# Redesigning a nanobody against a bacterial phosphoribosylglycinamide formyltransferase

The target, a bacterial phosphoribosylglycinamide formyltransferase or possibly one domain of it: MIFLMEREIKLETDNLASQIKYLAALDGFTVTKVKEKVNKKYQKTDSNRNLSNKFRNKTLRVSELVELLDILDYDIYIHKR

The starting nanobody (VHH): QVQLQESGGGLVQAGGSLRLSCAASGRTISDFIMGWYRQAPGKEREFVATIGWGDVTNYADSVKGRFTISRDNAKNTVYLQMNSLKPEDTAVYYCAALDPRDLESLDDDELIMGYWGQGTQVTVSS

This is the structural model for those sequences.
């Protein structure tokens, strides 16, 4: 169970697709809808199928992740352990 | 399997309040994402509110400040408190649930809730 103080989430390489889908679900979006909003805001033309393949193949770029999370109203922070 | 049953809908005057309930059976919903969606005639089903782990909530912009989602894990029930109701809130309201264990298999282009109730009508008169 995730303890959410100030809504922080530890991103995990083996679980990233599910984590993004979870955040989209909390906002009532599909992943497709989130990608549509990214494309509109960042003037991109990528298909939604490309996003699904990137999740499966673990080839999502960090810039793409930042854009998806921006649509979901999340920032990325780096914390030294 | 999870079965969801909504109740509490009805006719109310603008400015009034209603509380919707969604009783879940078959499985405990404490670790599910639970939500409310609505569909007005001739329109697509739209998101209203969700509640997830740690009782983190999210709301559609059109209902923020007026609607509150909550749950009672002891009763396996989710609620939607609707205050300051407007005629544009008129719709069939659906309770929905997502088991987080299903997220890996979920299609990208569907509403991602895996379980849906039958709906309850809310009608707000002007």
């Amino acid at each position: 169970m995730i303890f959410l103080m100030e809504r922080e989430i530890k991103l995990e390489t083996d679980n990233l697709a599910s984590q993004i889908k979870y955040l989209a679900a909390l906002d009532g979006f599909t992943v497709t809808k989130v990608k549509e909003k990214v494309n509109k805001k960042y003037q991109k033309t990528d298909s939604n199928r490309n996003l699904s393949n990137k999740f499966r193949n673990k080839t999502l770029r960090v810039s793409e992740l930042v854009e998806l999370l921006d649509i979901l109203d999340y920032d990325i922070y780096i914390h030294k352990r | 399997q999870v079965q969801l049953q909504e109740s509490g809908g009805g006719l109310v005057q603008a400015g009034g309040s209603l509380r919707l309930s969604c009783a879940a059976s078959g499985r405990t919903i404490s670790d599910f994402i639970m939500g409310w969606y609505r569909q007005a005639p001739g329109k697509e089903r739209e998101f209203v509110a969700t509640i997830g782990w740690g009782d983190v909530t999210n709301y559609a912009d059109s209902v923020k400040g007026r609607f509150t989602i909550s749950r009672d894990n002891a009763k396996n029930t989710v609620y939607l408190q609707m205050n300051s109701l407007k005629p544009e809130d008129t719709a069939v309201y659906y309770c929905a649930a997502l088991d987080p264990r299903d997220l890996e298999s979920l299609d990208d282009d569907e509403l991602i809730m895996g379980y849906w109730g039958q709906g309850t009508q809310v009608t707000v008169s002007s």

The site centres on target residues 18 to 32, where a helix runs into a loop. The binder's CDR2 meets target Tyr22 and Leu26, its framework Phe47 lies against target Asp27 and Gly28, and its CDR3 reaches target Lys21, Ala25 and Thr30. Numbering is sequential along each chain and follows no antibody scheme.

Every structure and binding outcome here is computed; none comes from an experiment. Each variant is built on, and compared with, the best design so far, called the template.

## 1. W53L, T57V and I112D

Are W53L, T57V and I112D an upgrade? No, the prediction is more of a sidegrade, and the template stays.

Binder Leu53 keeps a backbone hydrogen bond to target Tyr22 but loses the tryptophan's packing there. Asp112 gives up isoleucine's contacts with target Ala25 and Thr30, and position 57 makes no lasting contact either way. The contacts do not explain why these losses are tolerated.

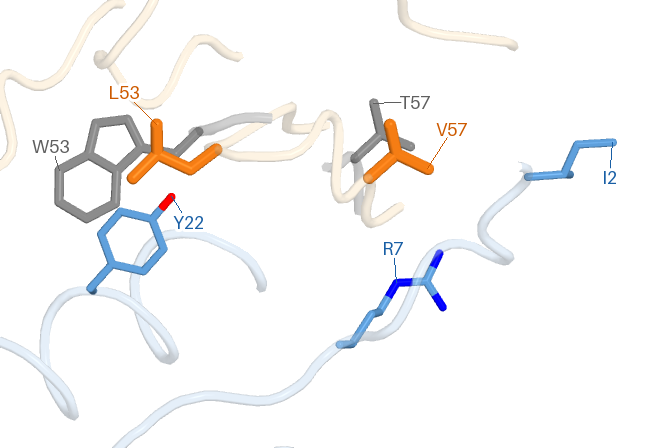
W53L and T57V near target Ile2, Arg7 and Tyr22, with old side chains gray, new ones orange and target residues blue. Here and below, any dashes link polar atoms that lie close in one sampled model; the text counts only contacts that most of the models share.

## 2. L106E and D109E

How does the L106E, D109E variant compare with the template? It matches it closely in predicted affinity and is not kept.

Binder Glu106 trades a backbone hydrogen bond to target Lys21 for a salt bridge with target Arg56. Position 109 shifts from touching target Thr32 to hydrogen bonding with target Ser52. Binder Asp108 loses its backbone bonds to target Val31 and Thr32, which may cancel any gain.

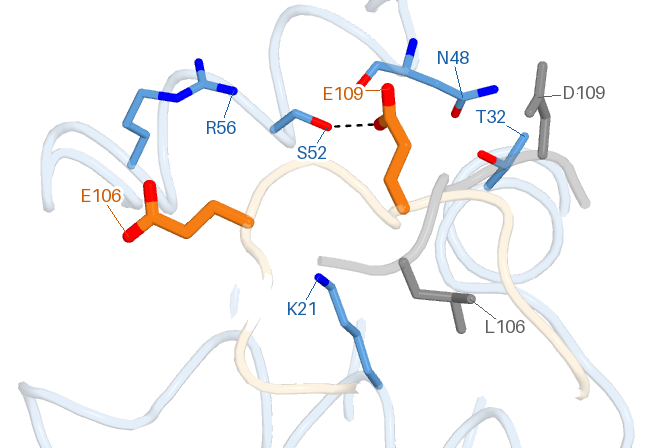
D109E and L106E near target Lys21, Thr32, Ser52 and Arg56, with the old binder laid onto the new pose.

## 3. L111Y and I112P

Could L111Y and I112P cost the binder some of its grip? No, the predicted grip tightens, and this variant becomes the template.

Binder Ile112 touched target Ala25 and Thr30; Pro112 adds target Gly28 and Phe29. Its compact, rigid ring probably suits the turn where the helix ends. Position 111 only grazes target Thr30 before and after, though the two replacements are not tested separately here.

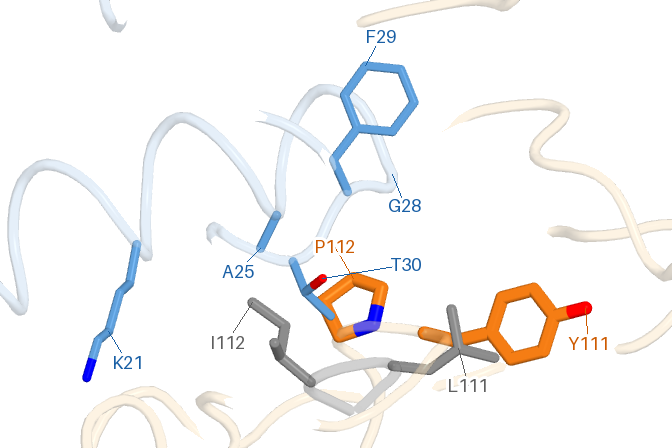
I112P and L111Y beside target Ala25, Gly28, Phe29 and Thr30.

## 4. L103W

What happens to binding with L103W? It is predicted to weaken, so leucine stays.

Binder Leu103 rests against target Lys21 and Tyr22. Tryptophan instead lies against target Ser18 and makes a backbone hydrogen bond to Lys21. The broad indole may be too large for leucine's place on the helix.

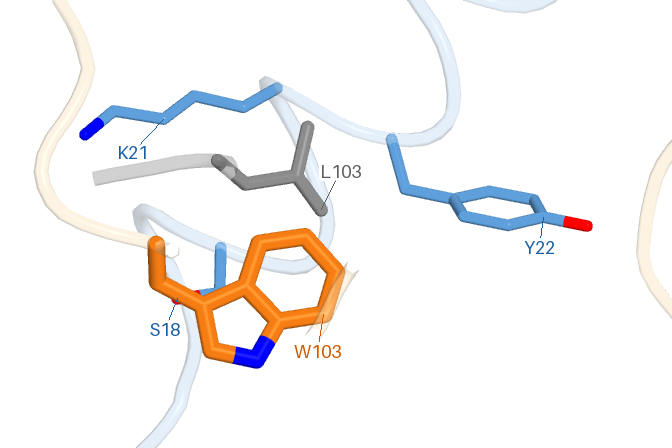
L103W beside target Ser18, Lys21 and Tyr22.

## 5. T50Y

What verdict does T50Y earn? Strongly unfavourable: predicted binding falls sharply, and threonine stays.

Binder Thr50 both touches target Leu26 and hydrogen bonds to its backbone. Tyrosine carries its hydroxyl much farther out and probably cannot fit. The variant cannot be placed reliably on the target, so its contacts are unknown.

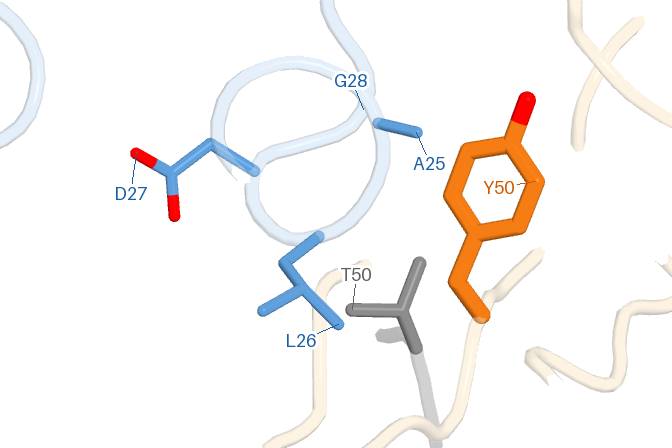
T50Y with target Ala25, Leu26, Asp27 and Gly28.

## 6. I33R and L103Y

Are I33R and L103Y an upgrade? No, they are a large predicted downgrade and are dropped.

Binder Ile33 and Leu103 both lean on target Tyr22, and Leu103 also meets target Lys21. The variant has no dependable modelled position. Added charge or bulk may disrupt this nonpolar packing, but neither replacement can be blamed alone.

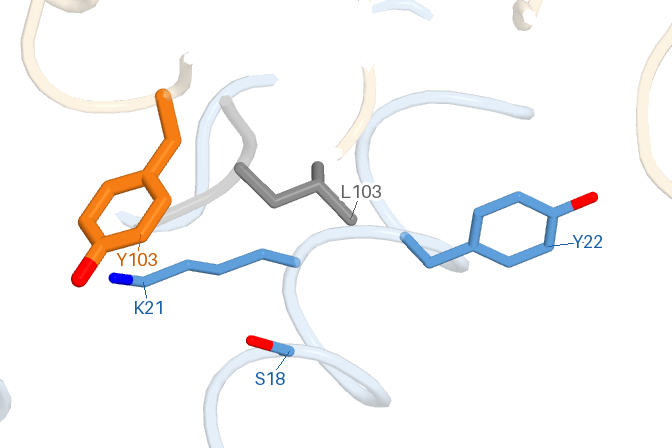
L103Y near target Ser18, Lys21 and Tyr22, with the variant laid onto the template's pose.

## 7. L106A

How does L106A compare with the template? Its computed affinity is about the same, and the template is unchanged.

Leucine and alanine alike only brush target Thr30. In this pose, the longer side chain appears to contribute little.

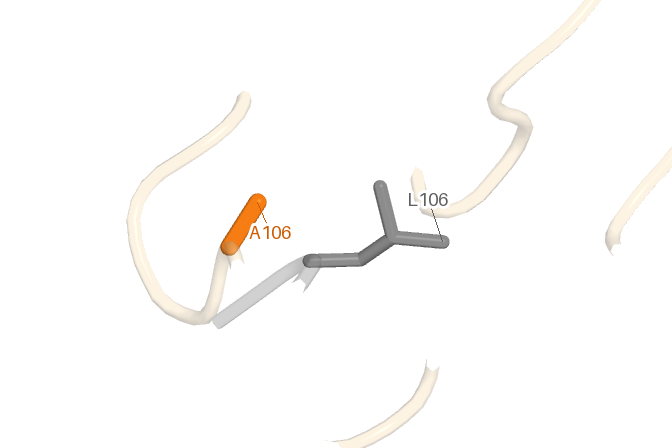
L106A, with no target residue close enough to be drawn.

## 8. N58Q and P112I

Could N58Q and P112I cost the binder some grip? Yes, the modelled grip loosens greatly, and neither is kept.

Binder Gln58 still touches target Leu26 but lacks asparagine's hydrogen bonds to target Arg7 and Asp27. Ile112 gains target Ala24 while leaving target Gly28 and Phe29. Both losses plausibly contribute.

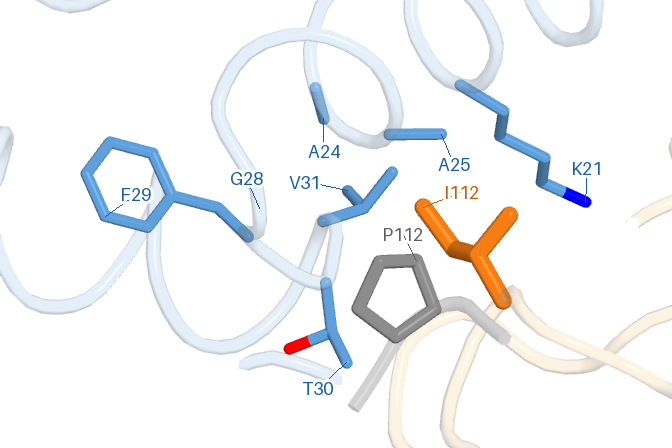
P112I near target Ala24, Ala25, Gly28, Phe29 and Thr30.

## 9. L98F, D108T and Y111T

What happens if we go with L98F, D108T and Y111T? Predicted binding gets much weaker, and the template stands.

Binder Phe98 presses against target Lys21 and Ala25, where leucine only skimmed Ala25. Meanwhile, binder Leu103 loses its packing against target Lys21 and Tyr22, so the new ring may displace it. Positions 108 and 111 remain marginal contacts, though their effects are not isolated.

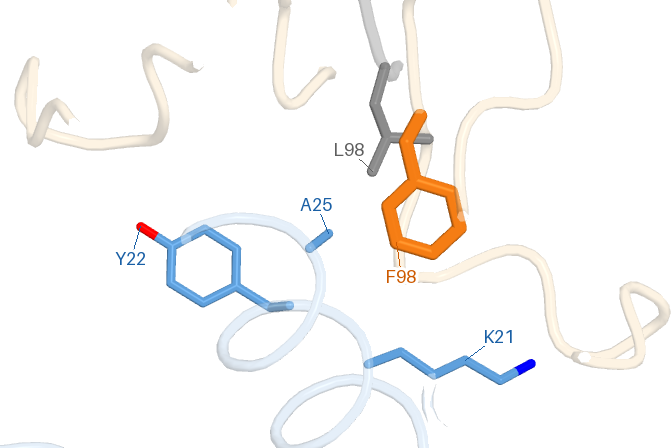
L98F beside target Lys21, Tyr22 and Ala25.

## 10. D109M, E110W and P112Y

What is the verdict on D109M, E110W and P112Y? Unfavourable: computed binding goes down, and all are dropped.

Binder Tyr112 reaches target Lys21 and the Val31 backbone but abandons target Ala25, Gly28 and Phe29. Met109 loses a backbone hydrogen bond to target Thr30, and position 110 stays peripheral. The new contacts seem not to repay the lost fit at the turn.

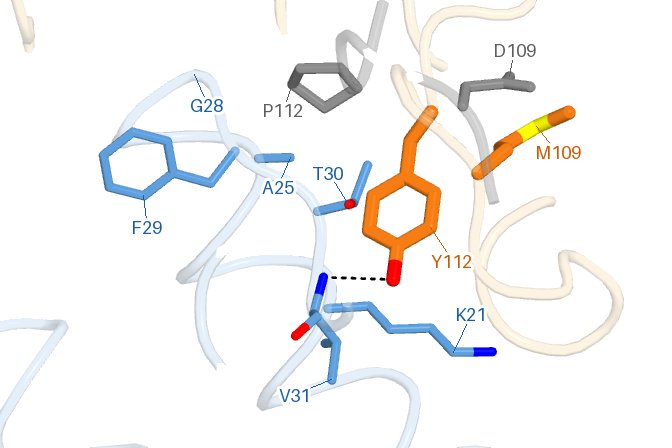
P112Y and D109M near target Lys21, Ala25 and Gly28 through Val31.

## 11. N58R

Is N58R an upgrade? Yes, a predicted upgrade, and it joins the template.

Binder Asn58 hydrogen bonded to target Arg7 and Asp27. Arginine keeps the packing against target Leu26 and forms a salt bridge with Asp27, a charge pairing that likely explains the gain. Binder Asp107 also picks up contacts along target Thr30 to Thr32.

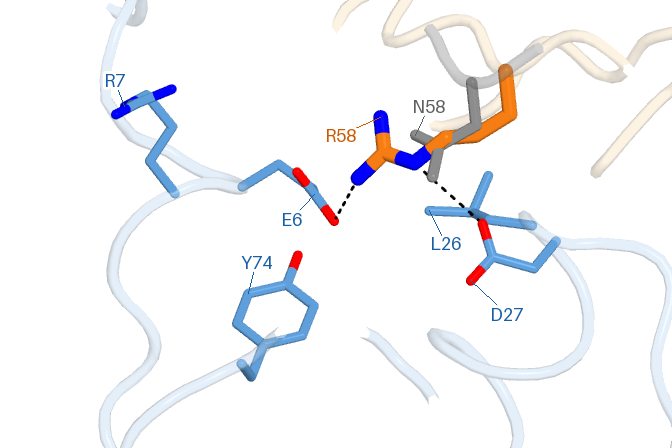
N58R among target Arg7, Leu26, Asp27 and Tyr74.

## 12. R58H, L106N and D107W

How does the R58H, L106N, D107W variant compare? It falls short of the template in predicted affinity and is set aside.

Binder His58 reduces the salt bridge with target Asp27 to a hydrogen bond. Trp107 gains packing against target Ala17, Ser52 and Phe55 but forfeits aspartate's salt bridge with target Lys21. Position 106 stays at the fringe. The lost charge pairs may outweigh the added packing.

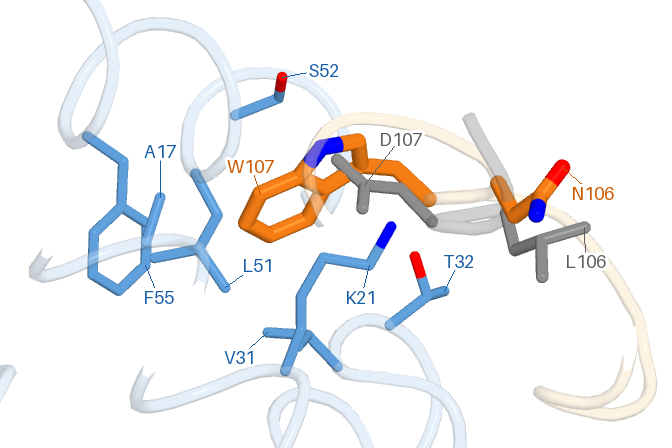
D107W and L106N near target Ala17, Lys21, Val31, Ser52 and Phe55.

## 13. E110D

Could E110D loosen the binder's hold? No, the predicted grip stays much as before, and so does the template.

The shorter aspartate loses binder Glu110's salt bridge with target Lys33. That pair apparently matters little, as is common for charges exposed to water.

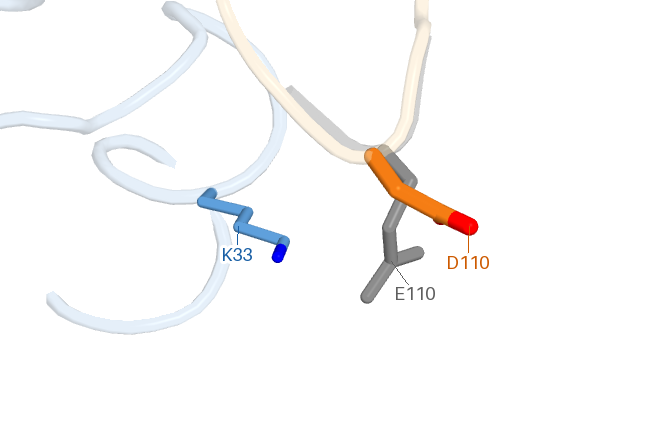
E110D beside target Lys33.

## 14. P112L

What does P112L do to binding? It weakens it in the prediction, so proline stays.

Binder Leu112 touches target Ala24 and Ala25 but loses the loop from target Gly28 to Thr30. Binder Asp107 also loses its salt bridge with target Lys21. This lone replacement suggests that proline's shape matters beyond its nonpolar character.

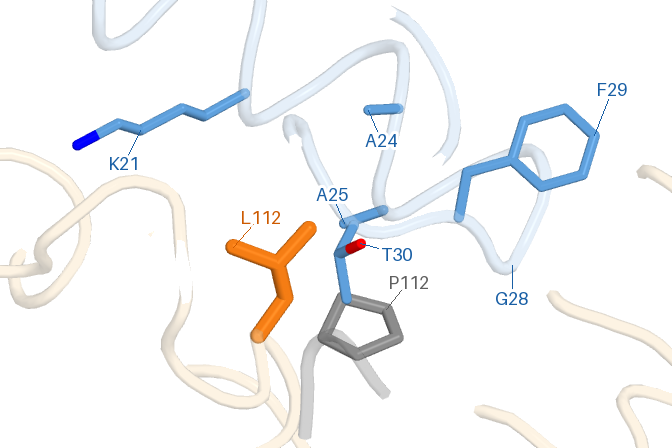
P112L near target Lys21, Ala24, Ala25 and Gly28 through Thr30.

## 15. S30T, I33L and P100Y

What verdict do S30T, I33L and P100Y earn? Favourable: predicted binding goes up, and all three enter the template.

Binder Tyr100 lies against target Tyr22, whereas proline made no lasting contact. Binder Leu33 shifts from Tyr22 to target Ala25 while keeping target Leu26, and binder position 30 stays off the interface. CDR3 also gains backbone hydrogen bonds to target Ser18 and Lys21, although its Asp107 loses the Lys21 salt bridge. Fuller coverage of the helix may explain the gain, but credit belongs to the set.

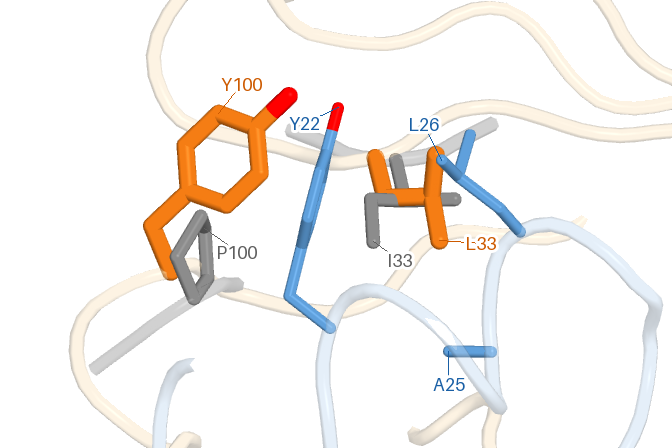
I33L and P100Y beside target Tyr22, Ala25 and Leu26.

## 16. P112L

Is P112L an upgrade on this newer template? No, it is again a predicted downgrade and is dropped.

Leucine once more meets target Ala24 and Ala25 and misses the loop. The backbone hydrogen bonds of binder residues 102, 103 and 105 disappear too, suggesting that the change spreads through CDR3.

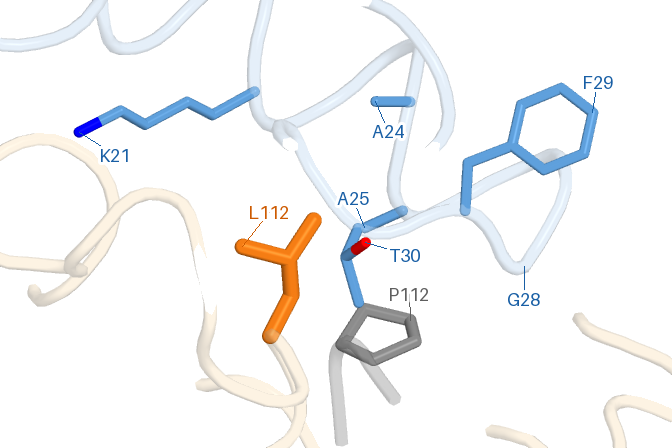
P112L with target Lys21, Ala24, Ala25, Gly28, Phe29 and Thr30.

## 17. W53L, S105D and D109S

How does the W53L, S105D, D109S variant measure up? Its expected affinity is close to the template's, and it is not adopted.

Binder Leu53 exchanges packing against target Phe3 for target Tyr22. Positions 53 and 105 keep their backbone hydrogen bonds to target Tyr22 and Lys21 respectively, which may explain the tolerance. Position 109 still only grazes target Thr30.

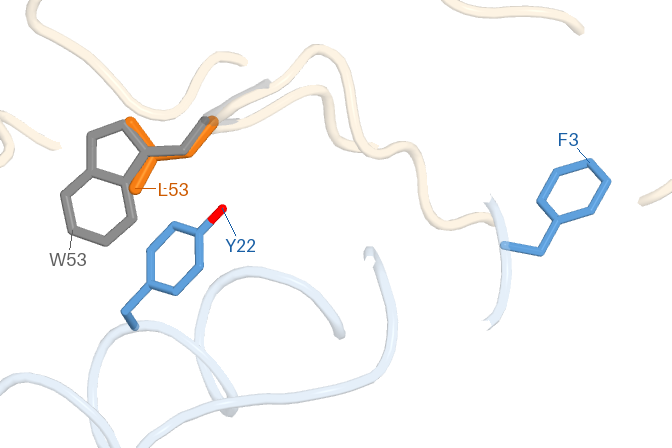
W53L with target Phe3 and Tyr22.

## 18. T50V and P112I

Could T50V and P112I cost the binder some grip? Yes, the predicted grip loosens severely, and the template stands.

Binder Val50 resembles threonine in shape and still touches target Leu26, but has no hydroxyl to bond with its backbone. Ile112 loses target Thr30, and binder Leu33 loses Leu26. The missing hydrogen bond is a plausible cause, though its share cannot be separated from the proline's.

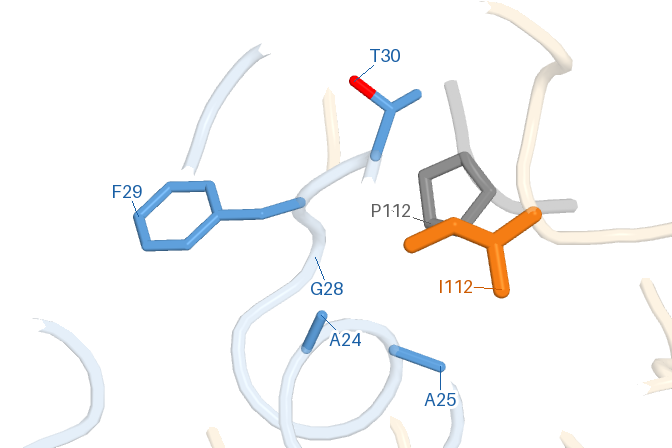
P112I beside target Ala24, Ala25 and Gly28 through Thr30.

## What the target wants from a binder

The best design is variant 15, which carries S30T, I33L, N58R, P100Y, L111Y and I112P. It is predicted to bind far better than the start, with a confidently modelled interface.

Its sequence: QVQLQESGGGLVQAGGSLRLSCAASGRTITDFLMGWYRQAPGKEREFVATIGWGDVTRYADSVKGRFTISRDNAKNTVYLQMNSLKPEDTAVYYCAALDYRDLESLDDDEYPMGYWGQGTQVTVSS

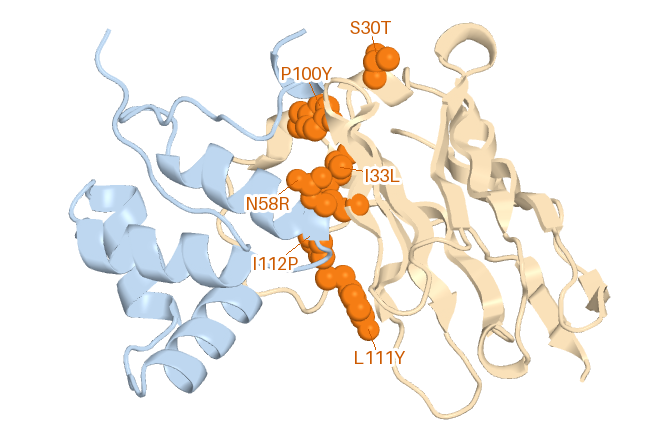
The whole final complex, with the target pale blue, the binder pale orange and side chains that differ from the start as orange spheres.

At the end of the target helix, the predictions favor a close fit and matched polar groups. Binder position 112 does best as proline, against target Ala25 and the loop from Gly28 to Thr30. Position 50 suits a small hydroxyl-bearing threonine that bonds to the target Leu26 backbone, and position 58 suits an arginine paired with target Asp27. Binder Phe47 also covers this region but is never varied.

Along the helix, they favor leucines at binder positions 33 and 103 and a tyrosine at 100 against target Tyr22, although Leu33 and Tyr100 are supported only as part of a set. Binder positions 53, 57, 105, 106, 109 and 110 each accept some replacement with little predicted effect.

The predictions argue against replacing Pro112, enlarging Thr50 or Leu103 and, with less certainty, removing the hydroxyl at 50 or the positive charge at 58. Added bulk tends to fare poorly when it displaces a contact that already fits.